# A nanobody interface on an AAA family ATPase

The target is an AAA family ATPase from Ignatzschineriaceae, possibly a single domain of it: MKIAIVGPSGVGKSTIAAALGSHYAIKAYEFDAIYWDLTQDNYVKNQEEVMSHQITLILKQNEWIMEGAYDRRMMAFFEASSVIFRVKTPYSRIVFRLVKRYLLAKLTKKKPIESWKNTIELLKFSKKFEARLDHFFEENPVFLNKLVVVADAAECIETIDNLDCCGL

The starting binder is a nanobody (VHH): QVQLQESGGGLVQPGGSLRLSCAASGDVSGIFNSGWYRQSPGKQRELVATILRGGETYHVYSVKGRFTISRENAKNAWYLQMNSLKPEDTGVYYCHAFYKGFRHSWGQGTQVTVSS

The two are predicted to dock like this:
């Protein structure tokens, strides 16, 4: 089983990938660990040859989970995957988050306006990347045939269990 | 396995309309994504429209506003309503399903010809 997970940074893709990896005993990878040279104190991009080698090594595995906030860079994983999970935050969940964060800030006597502003900035960032993903799938529509939209790990597990059907 | 059968193709004049139907049979309870593809003469098969499991639809730019995909879960069927047809829409149209076992099924195709 080969799983690609795509969505904006900060919406819990790493948490989803870790939960799926634990649940199915499959190695979960982060594309950021391929893209960035983690031996540096600063954000330094890996050389293209290094990235290509690491991508090739992972793609040779019989099973993998790859998550990232990338479109074109993840294409080889989209191609090799059995399913692509697009992580989206439904509008109702966004509203629930705003209300919950506001109430928690009020209960802790923190500045409610700061909490609300941070949530609005997250929504702006998510919408920018969402538009970029929409454009990417419009240009690469073959991937839509195995795309499943999810909000969390529970929806991923439900989807995989239904795809594996009565799996023993 | 899932077997797919298209119907509703034919010859139509530019500006006309057609409605394609796809009927699914076999183990249909596991269908996730349902779609329509087309193959024009001398070209590769390309996506036209798809419906995801949650009901979200995608249409390629060349058919947006003219074609509409819809799904009738109770009948295990989906449709492509094609309006304002153009000669470049001519081709063989295939229905597609993504389903249980990470499998893909295709219909045998139905011819759509748009000619004056």
């Amino acid at each position: 089983m080969k799983i690609a997970i795509v969505g904006p940074s900060g919406v819990g893709k790493s948490t989803i990938a870790a939960a799926l990896g634990s649940h199915y005993a499959i190695k979960a990878y982060e594309f950021d660990a391929i893209y960035w040279d983690l031996t540096q104190d600063n954000y330094v991009k890996n050389q293209e040859e290094v990235m290509s080698h690491q991508i090739t090594l992972i793609l040779k595995q019989n099973e993998w989970i790859m998550e990232g906030a990338y479109d074109r860079r993840m294409m080889a994983f989209f191609e090799a995957s059995s399913v692509i999970f697009r992580v989206k935050t439904p509008y109702s969940r966004i509203v629930f988050r705003l209300v919950k964060r506001y109430l928690l800030a009020k209960l802790t006597k923190k500045k409610p306006i700061e909490s609300w502003k941070n949530t609005i900035e997250l929504l702006k960032f998510s919408k920018k990347f969402e538009a970029r993903l929409d454009h990417f799938f419009e240009e690469n529509p073959v991937f839509l045939n195995k795309l499943v939209v999810v909000a969390d790990a529970a929806e991923c597990i439900e989807t995989i269990d239904n795809l594996d059907c009565c799996g023993l | 396995q899932v077997q797919l059968q298209e119907s509703g193709g034919g010859l139509v004049q530019p500006g006309g309309s057609l409605r394609l139907s796809c009927a699914a049979s076999g183990d249909v309870s596991g269908i996730f994504n349902s779609g329509w593809y087309r193959q024009s003469p001398g070209k590769q098969r390309e996506l036209v429209a798809t419906i995801l499991r949650g009901g979200e639809t995608y249409h390629v730019y060349s058919v947006k506003g003219r074609f509409t995909i819809s799904r009738e879960n109770a009948k295990n069927a989906w449709y492509l309503q094609m309006n304002s047809l153009k000669p470049e829409d001519t081709g063989v149209y295939y229905c597609h399903a993504f389903y249980k076992g990470f499998r893909h099924s295709w219909g045998q195709g139905t011819q759509v010809t748009v000619s004056s």

## The site

The site spans target helix residues E138, P141, L144 and E158 to I160, strand residues M1, V83, L147 and V148, and loops that include N145 and K146. Numbering is sequential along each chain and follows no antibody scheme. Every structure and outcome here is a prediction, with no affinity measurement behind it.

Each trial makes substitutions in the incumbent, the best binder so far, and is compared with it.

## CDR3 and the target's strands

Trial 1 is R53L+F102G. Binder R53, in CDR2, hydrogen-bonds to target T159, while F102, in CDR3, packs against target M1, S82 and V83. Predicted affinity is much lower, and the variant cannot be placed reliably. Losing either the polar contact or the hydrophobic bulk could be responsible.

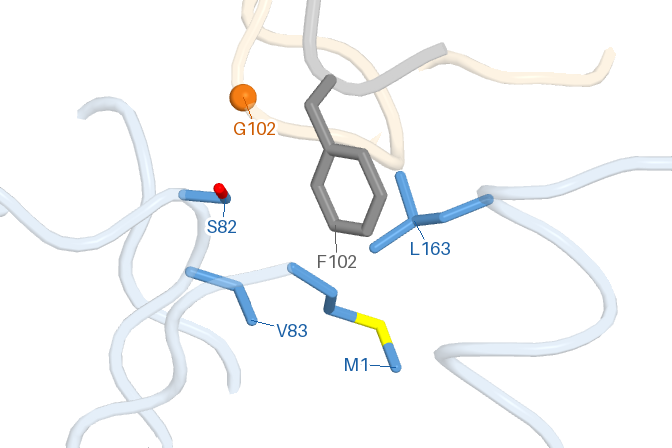
F102G overlaid on the incumbent's pose near target M1, S82 and V83, with the old side chain gray, the new residue orange and the target blue. The close-ups each come from a single predicted structure, whose polar contacts are dashed; the text counts only contacts that most of the models share.

Trial 2, H96N+F98I, alters CDR3 where both binder residues lie against target N145 and F98 also meets K146. The pair gives much lower predicted affinity and no dependable pose. Flat rings may cover this target loop better than smaller side chains, though the two effects cannot be separated.

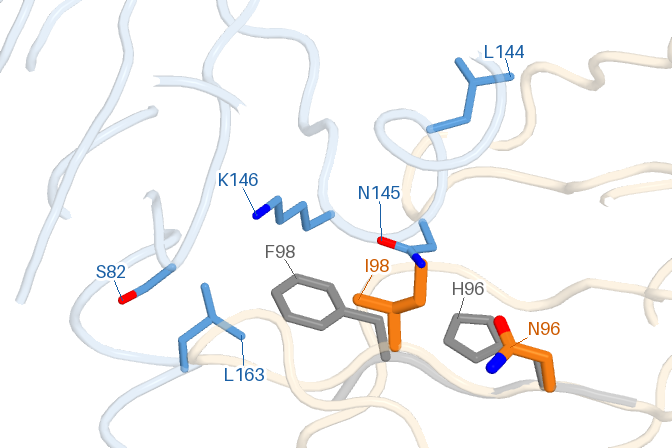
H96N+F98I overlaid on the incumbent's pose beside target L144, N145 and K146.

Trial 3 makes F102L alone, replacing the ring that rests on target M1, S82 and V83. Predicted affinity is higher, and this becomes the incumbent. Leucine keeps target M1 and V83, trades S82 for T159 and I160, and leaves binder G101 making a backbone hydrogen bond with T159. Binder F98 also reaches target V148. A compact hydrophobic side chain probably lets CDR3 settle closer.

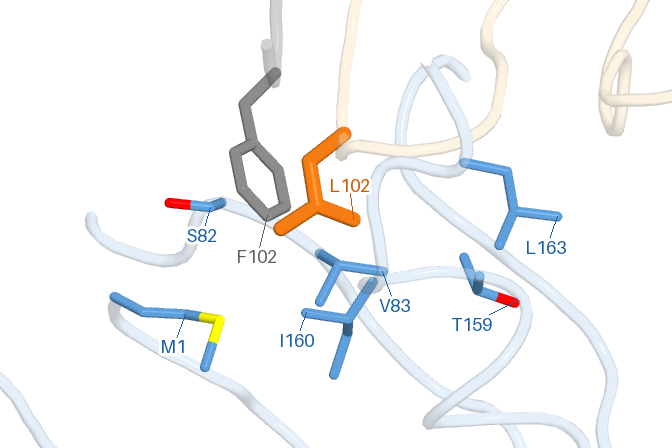
F102L among target M1, V83, T159 and I160.

Trial 4 is F98W, at a binder ring that now contacts target V83, N145, K146 and V148. The result is a large fall in predicted affinity, with no trustworthy placement. Tryptophan is still aromatic, so the likely difficulty is fitting its larger ring into this space.

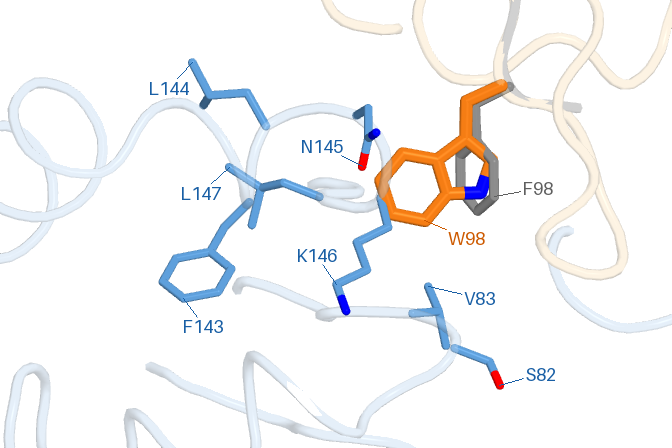
F98W overlaid on the incumbent's pose near target V83, N145 and K146.

## CDR2 and the neighbouring loops

Trial 5 is Y58W, in CDR2, where the binder's tyrosine lies on target E138 and L144. Predicted affinity comes out higher, so W58 joins L102 in the incumbent. Tryptophan retains those contacts and adds target F137, although binder E56 now sits near the like-charged target D134. This helical surface appears to have room for a broader ring.

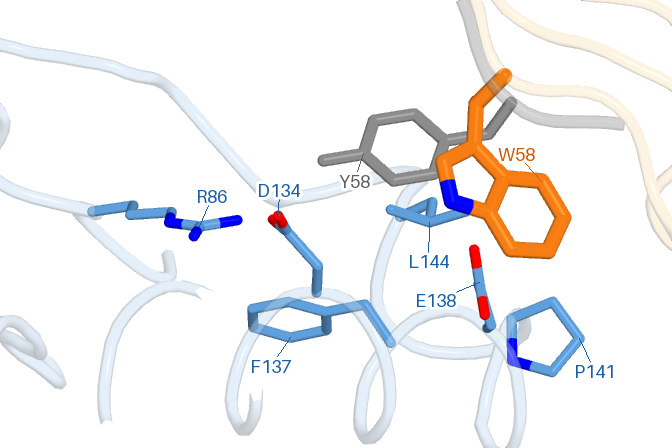
Y58W beside target F137, E138, P141 and L144.

Trial 6 combines N33G+G101E. Binder N33, in CDR1, hydrogen-bonds to the target backbone at L144 and L147, and G101 pairs its own backbone with target T159 and I160. Predicted affinity is far lower, and the pose is uncertain. Glycine removes the amide side chain at 33, while glutamate brings bulk and charge to an acidic stretch of the target. Either could be costly.

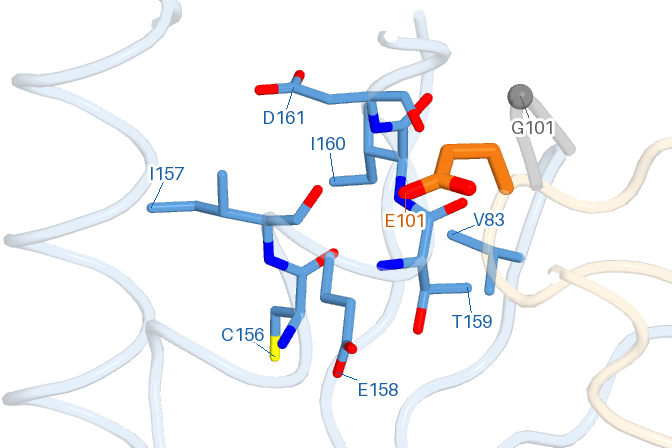
G101E overlaid on the incumbent's pose along target E158, T159, I160 and D161.

Trial 7 is R53T+F98Y. In this incumbent, binder R53 forms a salt bridge with target E158 and a hydrogen bond to T159, while F98 sits against target V83, N145, K146 and V148. The variant has much lower predicted affinity and no convincing docked position. Threonine lacks arginine's reach and charge, and tyrosine's hydroxyl may crowd the space around 98, but neither is tested alone.

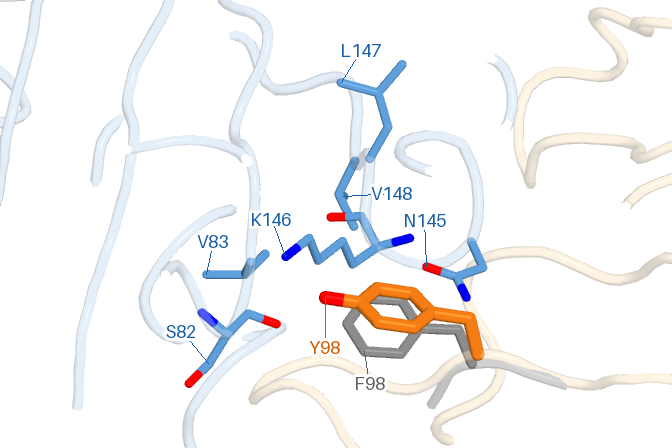
F98Y overlaid on the incumbent's pose near target V83, K146 and V148.

Trial 8, N33D+L52I, changes the binder amide that bonds to the backbone of target L144 and L147, along with a CDR2 leucine that only grazes those residues. Predicted affinity drops steeply, and no reliable pose emerges. Aspartate cannot donate side-chain hydrogen bonds to backbone carbonyls as asparagine can, a plausible cause, though isoleucine's different branching may also matter.

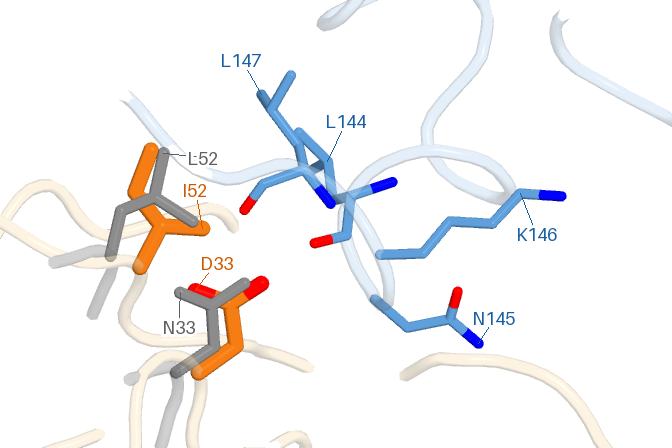
N33D+L52I near target L144, N145 and L147.

Trial 9 is R53E, reversing the charge of the binder residue that engages target E158 and T159. Predicted affinity is much lower. E53 holds no lasting target contact. Elsewhere, binder L47, W58 and V60 lose packing on the target helix, despite new contacts from F32, Y37 and W58. Repulsion from target E158 is a reasonable explanation.

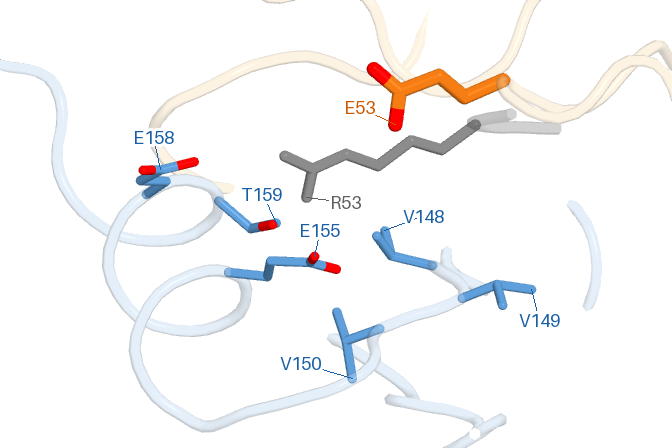
R53E near target E155, E158 and T159.

Trial 10 makes L52D, where the binder's leucine lightly brushes target L144 and L147. Here predicted affinity ends up far lower. Aspartate finds no stable partner, and binder W58 and V60 lose target F137 and P141, respectively, although Y37 and K100 gain contacts. Even a light contact may be a poor place for a charge when its neighbours are hydrophobic.

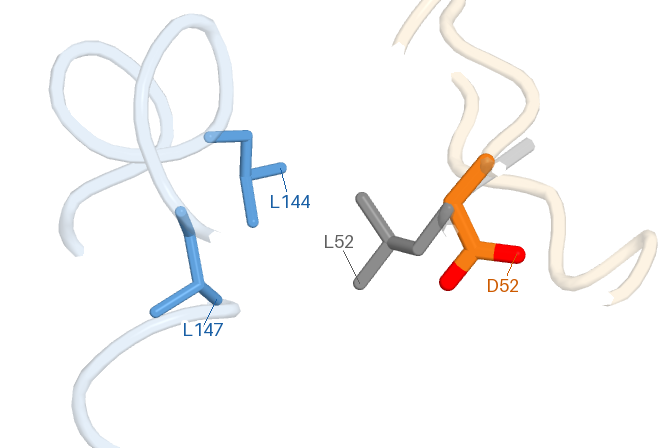
L52D next to target L144 and L147.

## The CDR3 tip and CDR1

Trial 11 is K100G+L102Y. Binder K100 skims target E158, T159 and D161, and L102 nestles against target M1, V83, T159 and I160. Much lower predicted affinity follows, with the binder's placement unresolved. Tyrosine may be too bulky at 102, or removing lysine may loosen the loop and cost an attraction to nearby acids.

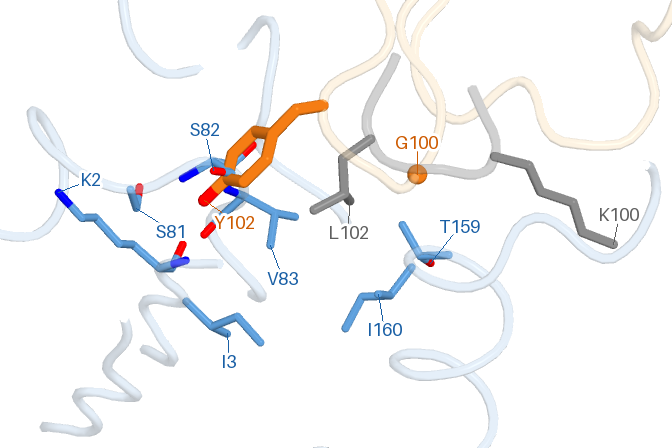
K100G+L102Y overlaid on the incumbent's pose near target V83, T159 and I160.

Trial 12 pairs N33P+F98M, replacing the binder's hydrogen-bond partner for the target L144 and L147 backbone and its ring on target V83, N145, K146 and V148. Predicted affinity is sharply lower, with no credible pose. Proline cannot donate hydrogen bonds and restricts the backbone, while methionine lacks a rigid flat face. Either or both may account for the loss.

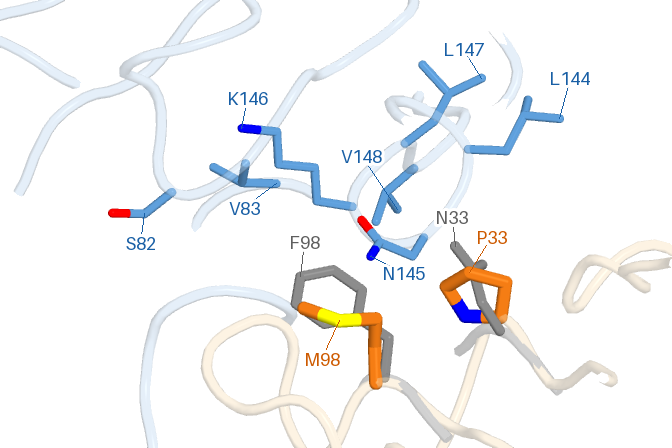
N33P+F98M overlaid on the incumbent's pose around target L144, N145, K146 and L147.

Trial 13 is G101N, at the binder glycine whose backbone bonds to target T159 and I160. Predicted affinity is lower. N101 preserves those bonds and adds packing on target N162, so the contacts do not explain the decline. The loop may prefer a conformation that glycine adopts more easily.

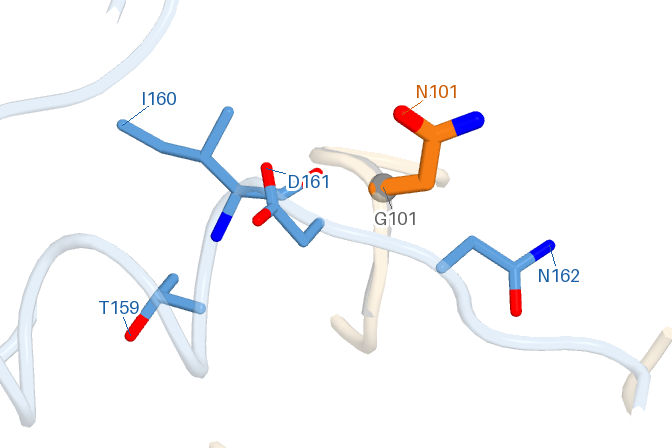
G101N alongside target T159, I160 and N162.

Trial 14 is F32L+E56S. Binder F32, in CDR1, packs on target T159, while E56, in CDR2, forms a salt bridge with target K88 but also lies close to D134. Together the substitutions give higher predicted affinity, and both enter the incumbent. L32 only grazes target V148 and T159, and S56 has no persistent contact.

Elsewhere, binder Y37 gains a hydrogen bond to target N145, W58 gains one to the E138 backbone, and K100 packs on N162. Binder D27 is no longer close to target D164, L47 leaves L144, and R53 loses its salt bridge with E158. Relief of charge repulsion or a better seating of the loops could explain the gain, and neither substitution can be credited alone.

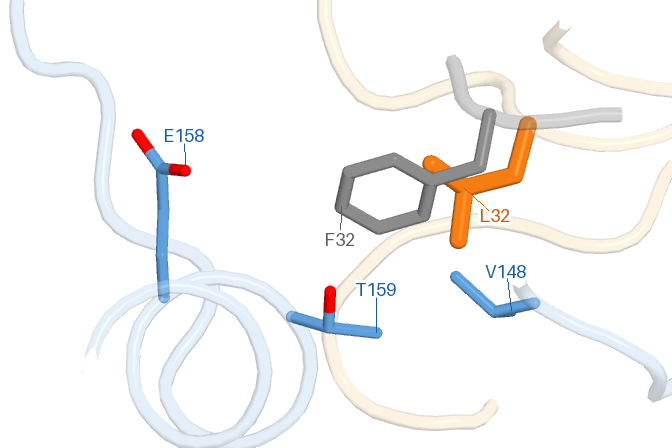
F32L near target V148, E158 and T159.

Trial 15 makes L32E, at the binder leucine in light contact with target V148 and T159. This leaves predicted affinity far lower. Glutamate does pack on target V148, but holding a carboxylate against a hydrophobic residue, near acidic E158, probably costs more than the contact returns.

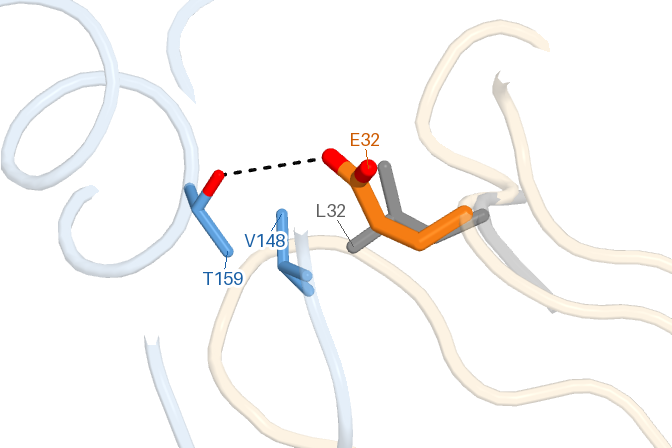
L32E beside target V148 and T159.

Trial 16 is N33G+K100R. Binder N33 bonds to the target backbone at L144, N145 and L147. Binder K100 now forms a salt bridge with target E158, packs on N162 and hydrogen-bonds to the L163 backbone. Predicted affinity is much lower, and the pose is indeterminate. Since arginine keeps the charge, suspicion falls on losing asparagine, but arginine's bulkier tip could also fit poorly.

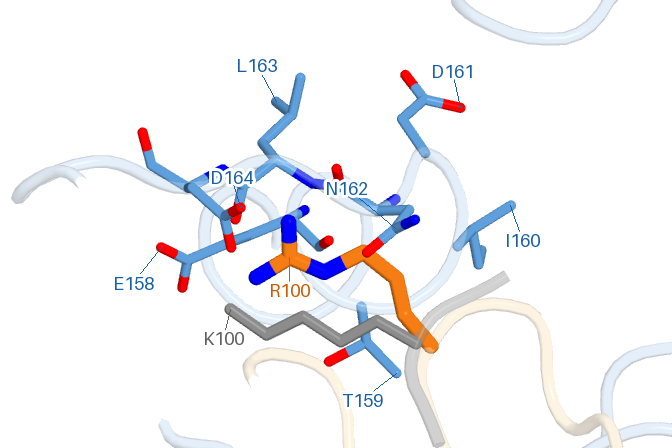
K100R overlaid on the incumbent's pose near target E158, N162 and L163.

## The whole interface

The best design overall comes from trial 14 and carries F32L+E56S+Y58W+F102L: QVQLQESGGGLVQPGGSLRLSCAASGDVSGILNSGWYRQSPGKQRELVATILRGGSTWHVYSVKGRFTISRENAKNAWYLQMNSLKPEDTGVYYCHAFYKGLRHSWGQGTQVTVSS

Its predicted affinity is much higher than that of the starting nanobody, and its interface is modelled with confidence.

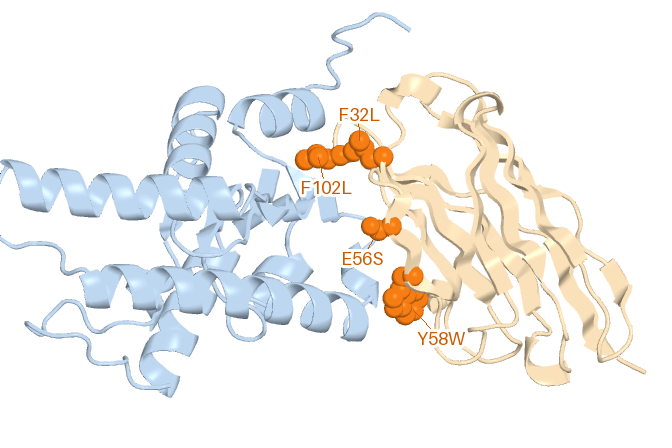
The final complex, with the target pale blue, the binder pale orange and side chains that differ from the start as orange spheres.

## What the target wants

The predictions favor a binder that surrounds the target's L144 to V148 segment. Binder N33 bonds to its backbone, Y37 and H96 meet N145, and F98 covers it and nearby V83. Asparagine at 33 and phenylalanine at 98 are the safest choices, although only F98W tests either position alone.

On one side, the target helix bearing E138, P141 and L144 favors a broad tryptophan at binder position 58, supported by L47, T50 and L52. On the other, target M1, V83 and I160 favor a compact leucine at 102. Glycine suits 101, where the backbone pairs with target T159, and lysine at 100 complements target E158.

The predictions argue against acidic side chains at binder positions 32, 52 and 53, and against tryptophan at 98. Leucine at 32 and serine at 56 are favored as a pair. Extra contacts alone are a poor guide, since asparagine at 101 adds packing yet lowers predicted affinity.